# Covering a polar strand-and-loop surface on a DUF1579 domain protein

## The target surface

The surface this antibody has to cover is mostly polar: strand segments joined by a loop, with acidic, basic and neutral side chains close together and a few small residues between them. It belongs to a bacterial DUF1579 domain-containing protein. The binder is an antibody Fv, with one heavy-chain and one light-chain variable domain. All the structures here are computed models, and the binding outcomes are likewise estimates from predicted interfaces; nothing has been measured.

Target sequence: MNISSTATTISNSSDFLRLLIISLALVWQPAWASKASFSQFCEALNGHWQGDGAQRGQTPKELSLDAICSKDKRQLLLSVSEGARHPLSETWWFRDQDPSVGLWYFDGVTEERFQSFTLYHQGSGFSLLGEGQSGGRPALIQLLFEADNDGWLWRQNLHYLDEDSDSYQTYRAISLQPR

Starting antibody: VH: DVQLQESGPSLVKPSQTLSLTCSVTGDSKRAGYISWIRKFPGNRLEYMGYVGSRGLTVYNPSLKSRISITRDTSKNQYYLDLNSVTTEDTATYYCANADFDYWGQGTLVTVSA VL: DIVLTQSPATLSVTPGNSVSLSCRASQSVDDFLHWYQQKSHESPRLLIKFASELESGIPSRFSGSGSGTDFTLSINSVETEDFGMYFCQQQGVFRTTFGGGTKLEIK

The predicted pose of the binder on its target:
């Protein structure tokens, strides 16, 4: 299950602000989390990557990730491709929408989703936090990019708002090294 | 199809390092991702860890300070090292593919003075 | 960590009777829970995947149900070859866990 399988937009600005406040109260926040600029995120991910990916309930697969940061640093396009035979390619299109980051996602087959995020520094990497749904359940969504040697560990995390737990669950991770 | 076979010593002394090899033949795509699992005398299974085709490892947190899983791509072999063993590490050790639909036959390792 | 708790630890049954084995997860695993059988001196064998999907070659007397945190493996009309250990397993991201097991033995 991934972000692309859920209806994810918040339709009402006052509900969005209230949910965002609740989200920050329910989420573990590092003491020094600060907002990051989109251009820093864009430039850091730009490049050609190779690695492994795994989703909950699925076997790990070799994959490649090609990232293009636009020259104006306001768009980051990721193409994620698994294997060479019958590859499934998905598209992650991040756009700077100051003060937020918009994600337009395509799973490579039929599912298209929009998500809105707030972008933060986290350690030497980045965290995108937003609200959406997974399996029809409201959830906090985190895209966490952690530096890992010369590459990245990209974790895609959920925290369901209808549970008593305060912990995020990782539903997908992608380990990347420069190609 | 893929075939997996564990090999290594059947007896290890306390405080030593337990070292096992998983030899894999057959479909190389399925053989590129290997997990180690052990079964204790009380029939409890414990997932120990995983290594992928590019060297990504994930270890059981309870073993993280003592475990190392590695591979030799030229030999299609995968290695388990468990440091500082005690008698509580006595178990049958298995390797398995990522889908857990192919398992080795298992090898019993006894830790005894 | 996700902890899987299986009950009962031991279940005694007369062949021909039906049984149900329980697996409870410490947090939701959706339907990403699998069931294995292990007979004495054998490697584990996959029975049920994704909570309810019967693996090819497994007799139809085996069935699985549940989602989220509570899962059940059912065996209708237990046969003598069914005695042994039964484990549930959840498959997470790059990592998995197993339950403690239920021993099915002849009454």
């Amino acid at each position: 299950m991934n972000i692309s399988s859920t209806a994810t937009t918040i339709s009402n600005s006052s509900d969005f602000l209230r949910l965002l406040i609740i989200s920050l109260a329910l989420v573990w926040q590092p003491a020094w989390a600060s907002k990051a600029s989109f251009s820093q995120f864009c430039e850091a991910l730009n490049g050609h990557w190779q690695g492994d990916g795994a989703q909950r309930g699925q076997t790990p697969k070799e994959l490649s990730l090609d990232a293009i940061c636009s020259k104006d640093k306001r768009q980051l396009l990721l193409s994620v491709s698994e294997g060479a035979r019958h590859p499934l390619s998905e598209t992650w299109w991040f756009r700077d929408q100051d003060p937020s980051v918009g994600l337009w996602y395509f799973d490579g087959v039929t599912e298209e989703r929009f998500q809105s995020f707030t972008l933060y520094h986290q350690g030497s990497g980045f965290s995108l936090l937003g609200e959406g749904q997974s399996g029809g359940r409201p959830a906090l969504i985190q895209l966490l990019f952690e530096a890992d040697n010369d590459g990245w560990l990209w974790r895609q995390n959920l925290h369901y708002l209808d549970e008593d737990s305060d912990s995020y669950q990782t539903y997908r991770a992608i380990s990347l090294q420069p190609r | 199809d893929v075939q997996l076979q564990e090999s290594g010593p059947s007896l290890v002394k306390p405080s030593q390092t337990l070292s096992l090899t998983c030899s894999v033949t057959g479909d190389s795509k399925r053989a590129g991702y290997i997990s180690w699992i052990r079964k204790f005398p009380g029939n409890r299974l414990e997932y120990m860890g995983y290594v992928g085709s590019r060297g990504l490892t994930v270890y059981n947190p309870s073993l993280k300070s003592r475990i190392s899983i590695t591979r030799d791509t030229s030999k299609n072999q995968y290695y388990l090292d468990l440091n500082s063993v005690t008698t509580e590490d006595t178990a049958t050790y298995y390797c398995a593919n990522a889908d857990f639909d192919y398992w080795g036959q298992g090898t019993l390792v006894t830790v005894s003075a | 960590d996700i902890v899987l708790t299986q009950s009962p630890a031991t279940l005694s049954v007369t062949p021909g009777n039906s049984v149900s084995l329980s697996c409870r997860a410490s947090q939701s695993v959706d339907d990403f829970l699998h069931w294995y059988q292990q007979k004495s001196h054998e490697s584990p064998r996959l029975l049920i995947k994704f909570a309810s999907e019967l693996e090819s070659g497994i007799p139809s007397r085996f069935s699985g149900s549940g989602s989220g945190t509570d899962f059940t493996l059912s065996i209708n009309s237990v046969e003598t070859e069914d005695f042994g250990m039964y484990f549930c397993q959840q498959q997470g991201v790059f990592r998995t866990t197993f339950g403690g097991g239920t021993k099915l033995e002849i009454k």

Residues are numbered sequentially along each chain as shown, not by an antibody numbering scheme.

On the target, the loop part of the surface runs through Gly51 and from Arg56 to Pro60. The strand parts include Gln50, Asp52 to Gln55, Lys61 to Leu63, and a stretch from Gln169 to Gln177. Asp52 and Glu62 offer negative charge, Arg56 and Lys61 positive charge. The starting antibody, the first parent sequence, had no modelled pose reliable enough to say which of its residues touched what.

## The loop tips of both chains

The first candidate carried the light-chain swap Gln91Leu, in the third light-chain loop (CDR-L3). What Gln91 touched could not be read from the model. Following Gln91Leu, the target was predicted to be bound worse than by the parent sequence, which was kept. Leucine had no dependable contacts either. The swap gave up a polar amide for a greasy side chain, which may suit a polar surface poorly.

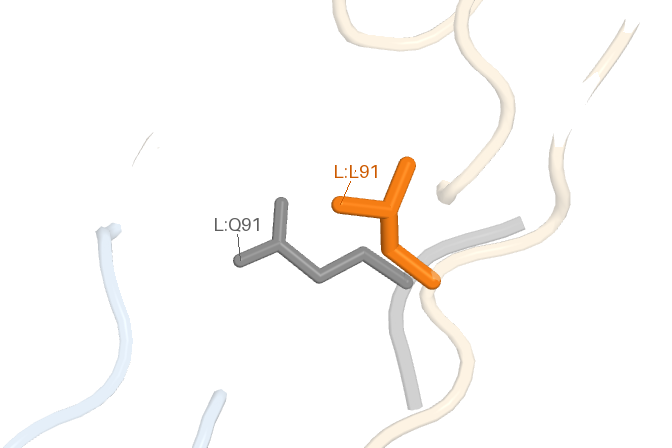
Light-chain Gln91Leu, with the old side chain in gray and the new one in orange; no residue of the target, colored blue, is close enough to be drawn. Throughout, dashed lines are the polar contacts of just the one model drawn; the text goes by what most predictions agree on, which may be fewer bonds.

The next candidate moved to the first heavy-chain loop (CDR-H1) with Tyr33Ser. Tyr33 is large and aromatic and has a hydroxyl group; its partners were still unknown. The Tyr33Ser variant's engagement with the target was predicted to fade, and the parent sequence stayed. No trustworthy pose emerged for Ser33. The loss of the aromatic ring is a plausible cause, but the contacts could not confirm it.

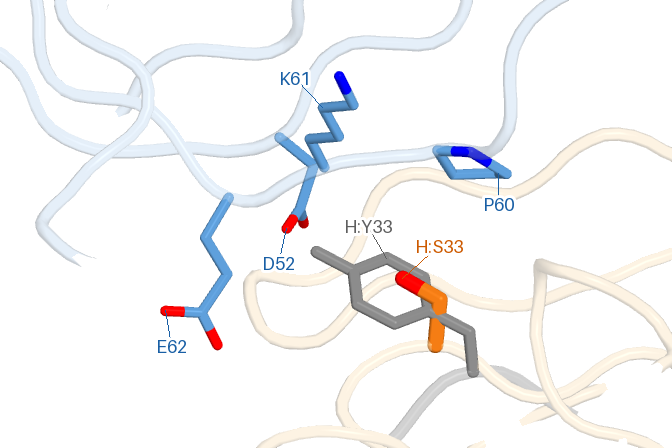
Heavy-chain Tyr33Ser, shown with target residues Asp52, Pro60, Lys61 and Glu62.

Light-chain Asp30Ser followed, in the first light-chain loop (CDR-L1). It replaced an acidic side chain, whose contacts were also unresolved, with a small neutral one. After Asp30Ser, the affinity for the target was predicted to be lower, so Asp30 remained. With no reliable pose for Ser30, the best inference is that a negative charge was useful near a surface that includes the basic Arg56.

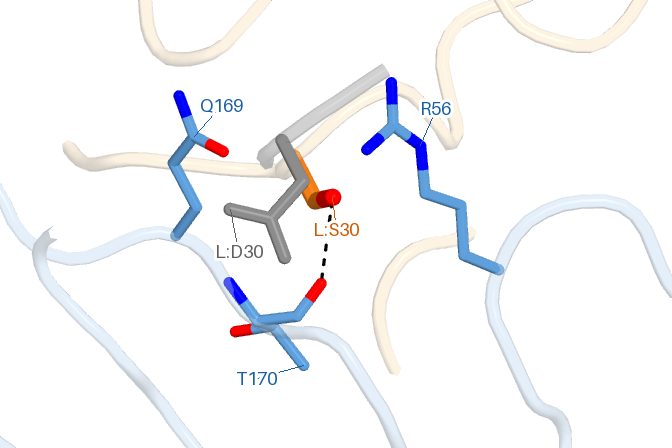
Light-chain Asp30Ser, shown with target residues Arg56, Gln169 and Thr170.

Heavy-chain position 33 was then tested again, this time with Tyr33Val, against the same unresolved background. In simulations of the complex with the target, the Tyr33Val variant was predicted to bind less favorably than the parent sequence and was set aside. Val33 gave no readable contacts. Like serine, valine lacks the aromatic ring, so the two results agree without proving the cause.

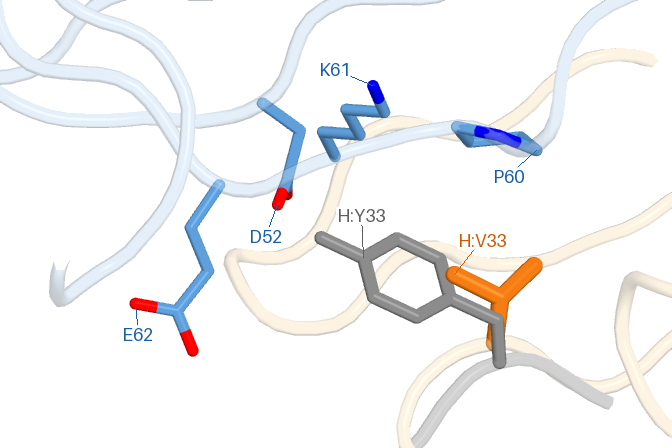
Heavy-chain Tyr33Val, shown with target residues Asp52, Pro60, Lys61 and Glu62.

Another candidate changed the first light-chain loop with Phe32Asn, trading an aromatic side chain for a smaller polar one. Phe32 had no dependable contacts to compare. Phe32Asn was predicted to be unfavorable for binding, and Phe32 was retained. The model did not resolve Asn32 either; lost aromatic surface is a reasonable guess, no more.

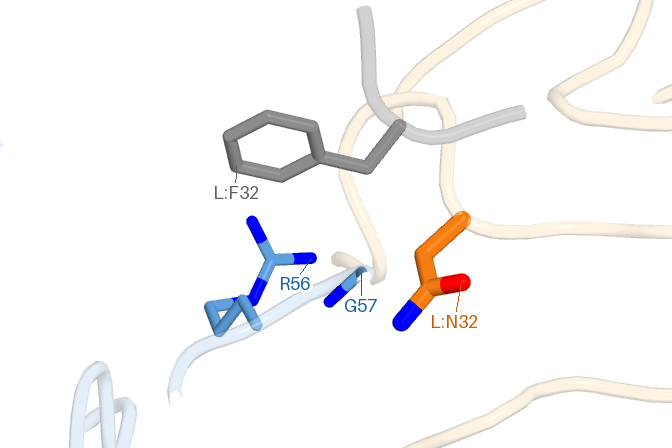
Light-chain Phe32Asn, shown with target residues Arg56 and Gly57.

## The second heavy-chain loop

Heavy-chain Val58Gln lay in the second heavy-chain loop (CDR-H2). It put a longer, polar side chain in place of a hydrophobic one whose contacts could not be read. Following Val58Gln, the target was predicted to be bound far better than by the parent sequence, and the swap was carried forward. Gln58 now sat beside the target's Ser175, though with only slight contact. Polar next to polar is a sensible match, but so light a touch does not account for so large a change.

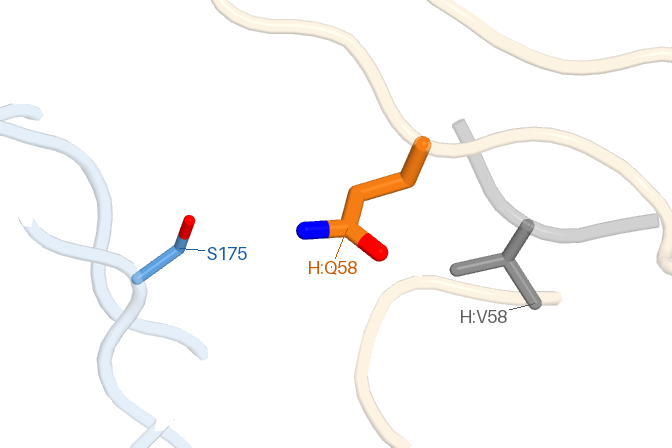
Heavy-chain Val58Gln, shown with target residue Ser175.

With Gln58 in place, the next candidate added heavy-chain Ser53Pro in the same loop. In this parent sequence, Ser53 formed a hydrogen bond to the target's Asp52 and rested against Glu62. The Ser53Pro variant's engagement with the target was predicted to intensify, and Pro53 joined Gln58 in the new parent sequence. Pro53 kept the contact with Glu62 but lost the hydrogen bond. Elsewhere, heavy-chain Tyr33 gained a hydrogen bond to the backbone of Lys61, and heavy-chain Leu56 came to rest against Asp52. Those gains may have outweighed the loss; the contacts of residue 53 alone do not explain the result.

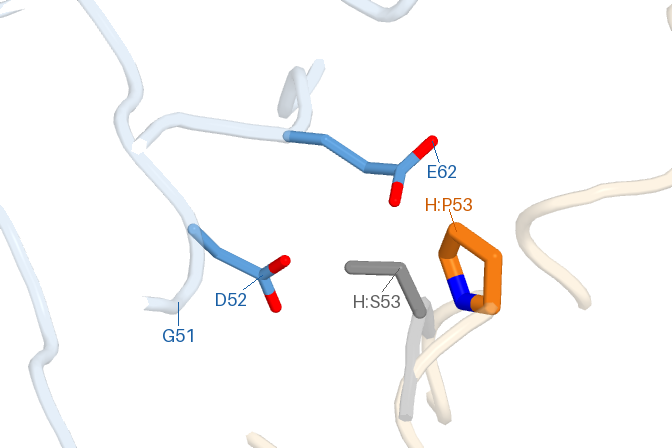
Heavy-chain Ser53Pro, shown with target residues Gly51, Asp52 and Glu62.

Heavy-chain Leu56Phe came next. Leu56 lay against the target's Gly51, Asp52 and Gln177. After Leu56Phe, the affinity for the target was predicted to be higher, so Phe56 was carried forward with Gln58 and Pro53. Phe56 covered Gln50, Gly51 and Gln177, giving up Asp52. Around it, heavy-chain Tyr50 now packed against Asp52 and Gln58 formed a hydrogen bond to Ser175, while heavy-chain Arg54 lost its packing on Gln50 and heavy-chain Asp99 its hydrogen bond to Thr59. The larger, aromatic side chain probably covered this patch better.

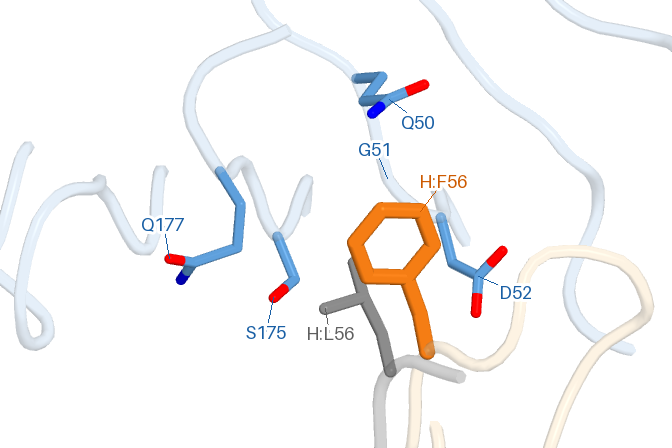
Heavy-chain Leu56Phe, shown with target residues Gln50, Gly51, Asp52, Ser175 and Gln177.

## Heavy-chain contacts around Asp52 and Glu62

Heavy-chain Tyr33Ser was tried again, now on the parent sequence with its three accumulated swaps. This time Tyr33's role was visible: it hydrogen-bonded to the target's Asp52 and to the backbone of Lys61 and Glu62, and packed against Asp52, Pro60, Lys61 and Glu62. In simulations of the complex, the Tyr33Ser variant was predicted to bind far less favorably than the parent sequence, which was unchanged. No dependable pose remained for Ser33. Serine is probably too small to replace the tyrosine's broad contact.

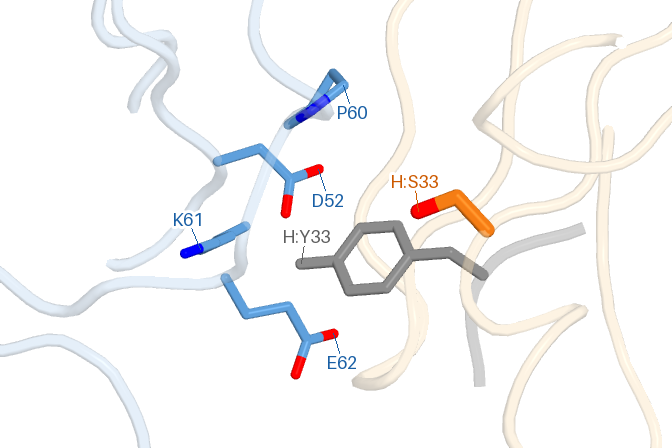
Heavy-chain Tyr33Ser on the later parent sequence, shown with target residues Asp52, Pro60, Lys61 and Glu62.

Heavy-chain Arg54His returned to the second heavy-chain loop, where Arg54 formed a salt bridge with the target's Glu62. Arg54His was predicted to be unfavorable for binding, and Arg54 was kept. His54 still hydrogen-bonded to Glu62 and packed against it, and heavy-chain Asp99 gained a hydrogen bond to Thr59. Histidine is often uncharged near neutral pH, so a weaker charge attraction to Glu62 is the likeliest reason.

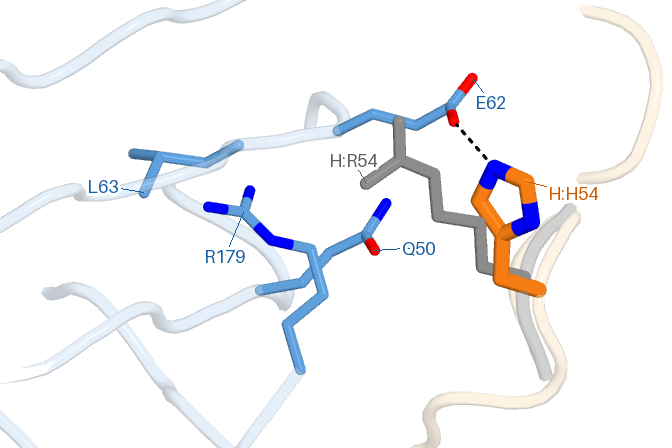
Heavy-chain Arg54His, shown with target residues Gln50, Glu62, Leu63 and Arg179.

## The third light-chain loop

Light-chain Phe94Met changed a side chain that packed against the target's Asp52, Gly53, Ala54, Ala173 and Ser175. Following Phe94Met, the target was predicted to be bound far worse than by the parent sequence, and Phe94 stayed. Met94 lost Ala54 and gained Ile174, keeping the other contacts. Heavy-chain Tyr50 lost its packing on Asp52, and light-chain Gln91 its packing on Gln58. Methionine's flexible, non-aromatic chain may fill this site less well, though its own contacts changed little.

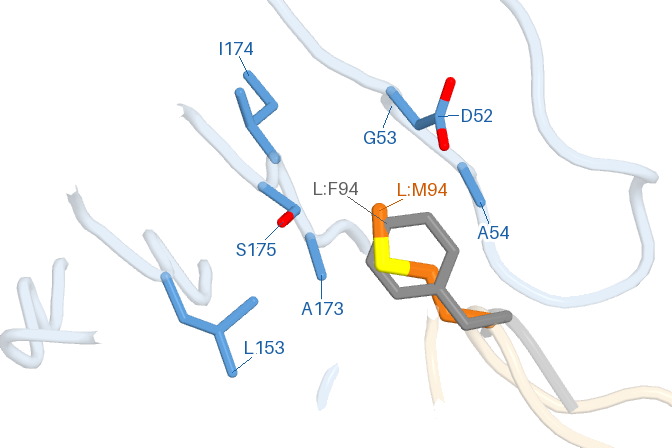
Light-chain Phe94Met, shown with target residues Asp52, Gly53, Ala54, Leu153, Ala173, Ile174 and Ser175.

Light-chain Gln91Glu returned to the first position tested. Gln91 now had a readable role: a backbone-to-backbone hydrogen bond with the target's Gly57, and packing against Gly57 and Gln58. The Gln91Glu variant's engagement with the target was predicted to fade strongly, so glutamine was retained. Glu91 kept the backbone hydrogen bond but lost the packing. A negative charge in place of a neutral amide may be poorly tolerated here.

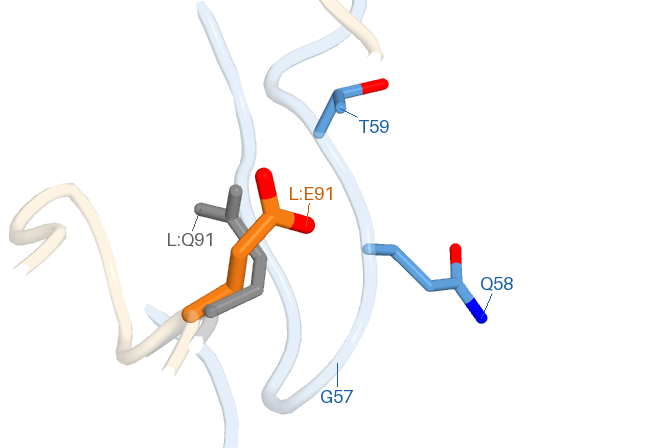
Light-chain Gln91Glu, shown with target residues Gly57, Gln58 and Thr59.

Light-chain Phe94Trp then offered a larger aromatic side chain where Phe94 had its contacts with Asp52, Gly53, Ala54, Ala173 and Ser175. After Phe94Trp, the affinity for the target was predicted to be far lower, and Phe94 was kept again. Trp94 reached Leu153 and Ile174 but lost Asp52 and Gly53. Heavy-chain Phe56 and Asp99 gained packing on Asp52 and Thr59, respectively, while heavy-chain Gln58 lost its hydrogen bond to Ser175 and light-chain Gln91 its packing on Gly57 and Gln58. Tryptophan's bulk probably disturbed the neighboring contacts.

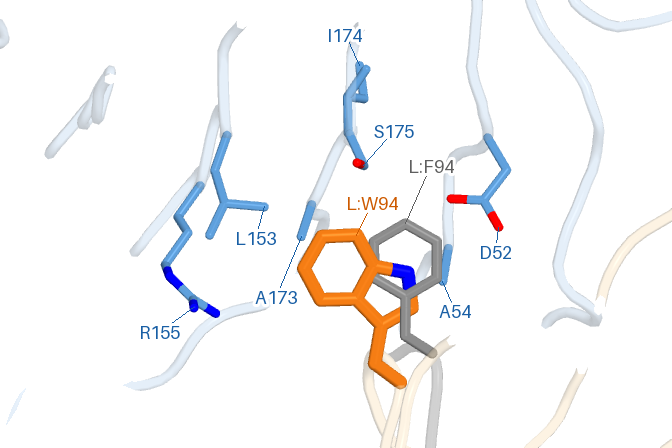
Light-chain Phe94Trp, shown with target residues Asp52, Ala54, Leu153, Arg155, Ala173, Ile174 and Ser175.

## The third heavy-chain loop

Heavy-chain Asp99Gln exchanged an acidic side chain for a neutral, slightly longer one in the third heavy-chain loop (CDR-H3), where Asp99 made only marginal contact with the target's Thr59. In simulations of the complex, the Asp99Gln variant was predicted to bind about as favorably as the parent sequence, so Asp99 was left in place. Gln99 packed more fully against Thr59, but that brought no predicted gain; the contact may simply matter little.

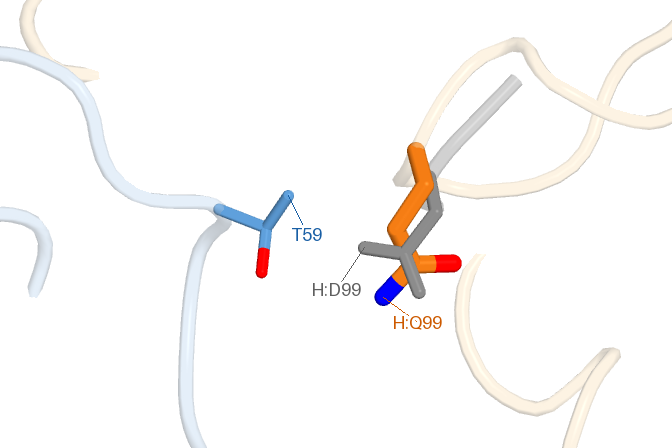
Heavy-chain Asp99Gln, shown with target residue Thr59.

## The assembled interface

The best design overall was the starting antibody with heavy-chain Val58Gln + Ser53Pro + Leu56Phe. It was predicted to bind far better than the starting antibody alone, through an interface modelled with confidence.

Final antibody: VH: DVQLQESGPSLVKPSQTLSLTCSVTGDSKRAGYISWIRKFPGNRLEYMGYVGPRGFTQYNPSLKSRISITRDTSKNQYYLDLNSVTTEDTATYYCANADFDYWGQGTLVTVSA VL: DIVLTQSPATLSVTPGNSVSLSCRASQSVDDFLHWYQQKSHESPRLLIKFASELESGIPSRFSGSGSGTDFTLSINSVETEDFGMYFCQQQGVFRTTFGGGTKLEIK

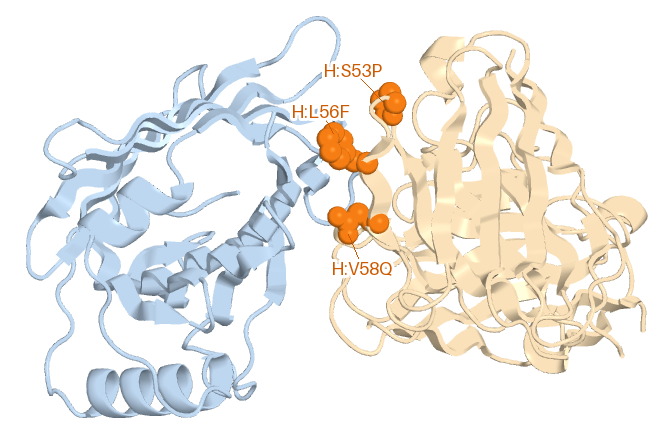
The whole final complex, with the target in pale blue, the binder in pale orange and the side chains that differ from the start as orange spheres.

## What this target wants from a binder

The predictions favored a large aromatic residue with a hydroxyl group at heavy-chain 33, where tyrosine served Asp52 and the Lys61–Glu62 backbone; serine and valine both fell short. At heavy-chain 54, they favored arginine's positive charge opposite Glu62. Glutamine at 58, proline at 53 and phenylalanine at 56 were each predicted to help when added in that order, but no other replacements were tried there, and their effects may depend on one another.

On the light chain, Asp30 formed a salt bridge with the target's Arg56 in the final model, and Phe32 packed against Arg56 and Gly57. Losing either was predicted to hurt, though only in the unresolved starting background. Position 91 favored neutral, polar glutamine over leucine or glutamate, and position 94 favored phenylalanine over methionine or tryptophan.

The predictions advise against shrinking Tyr33, weakening the charge at Arg54, or altering the size and shape of Phe94. Heavy-chain 99 looked more tolerant, with aspartate and glutamine about equal.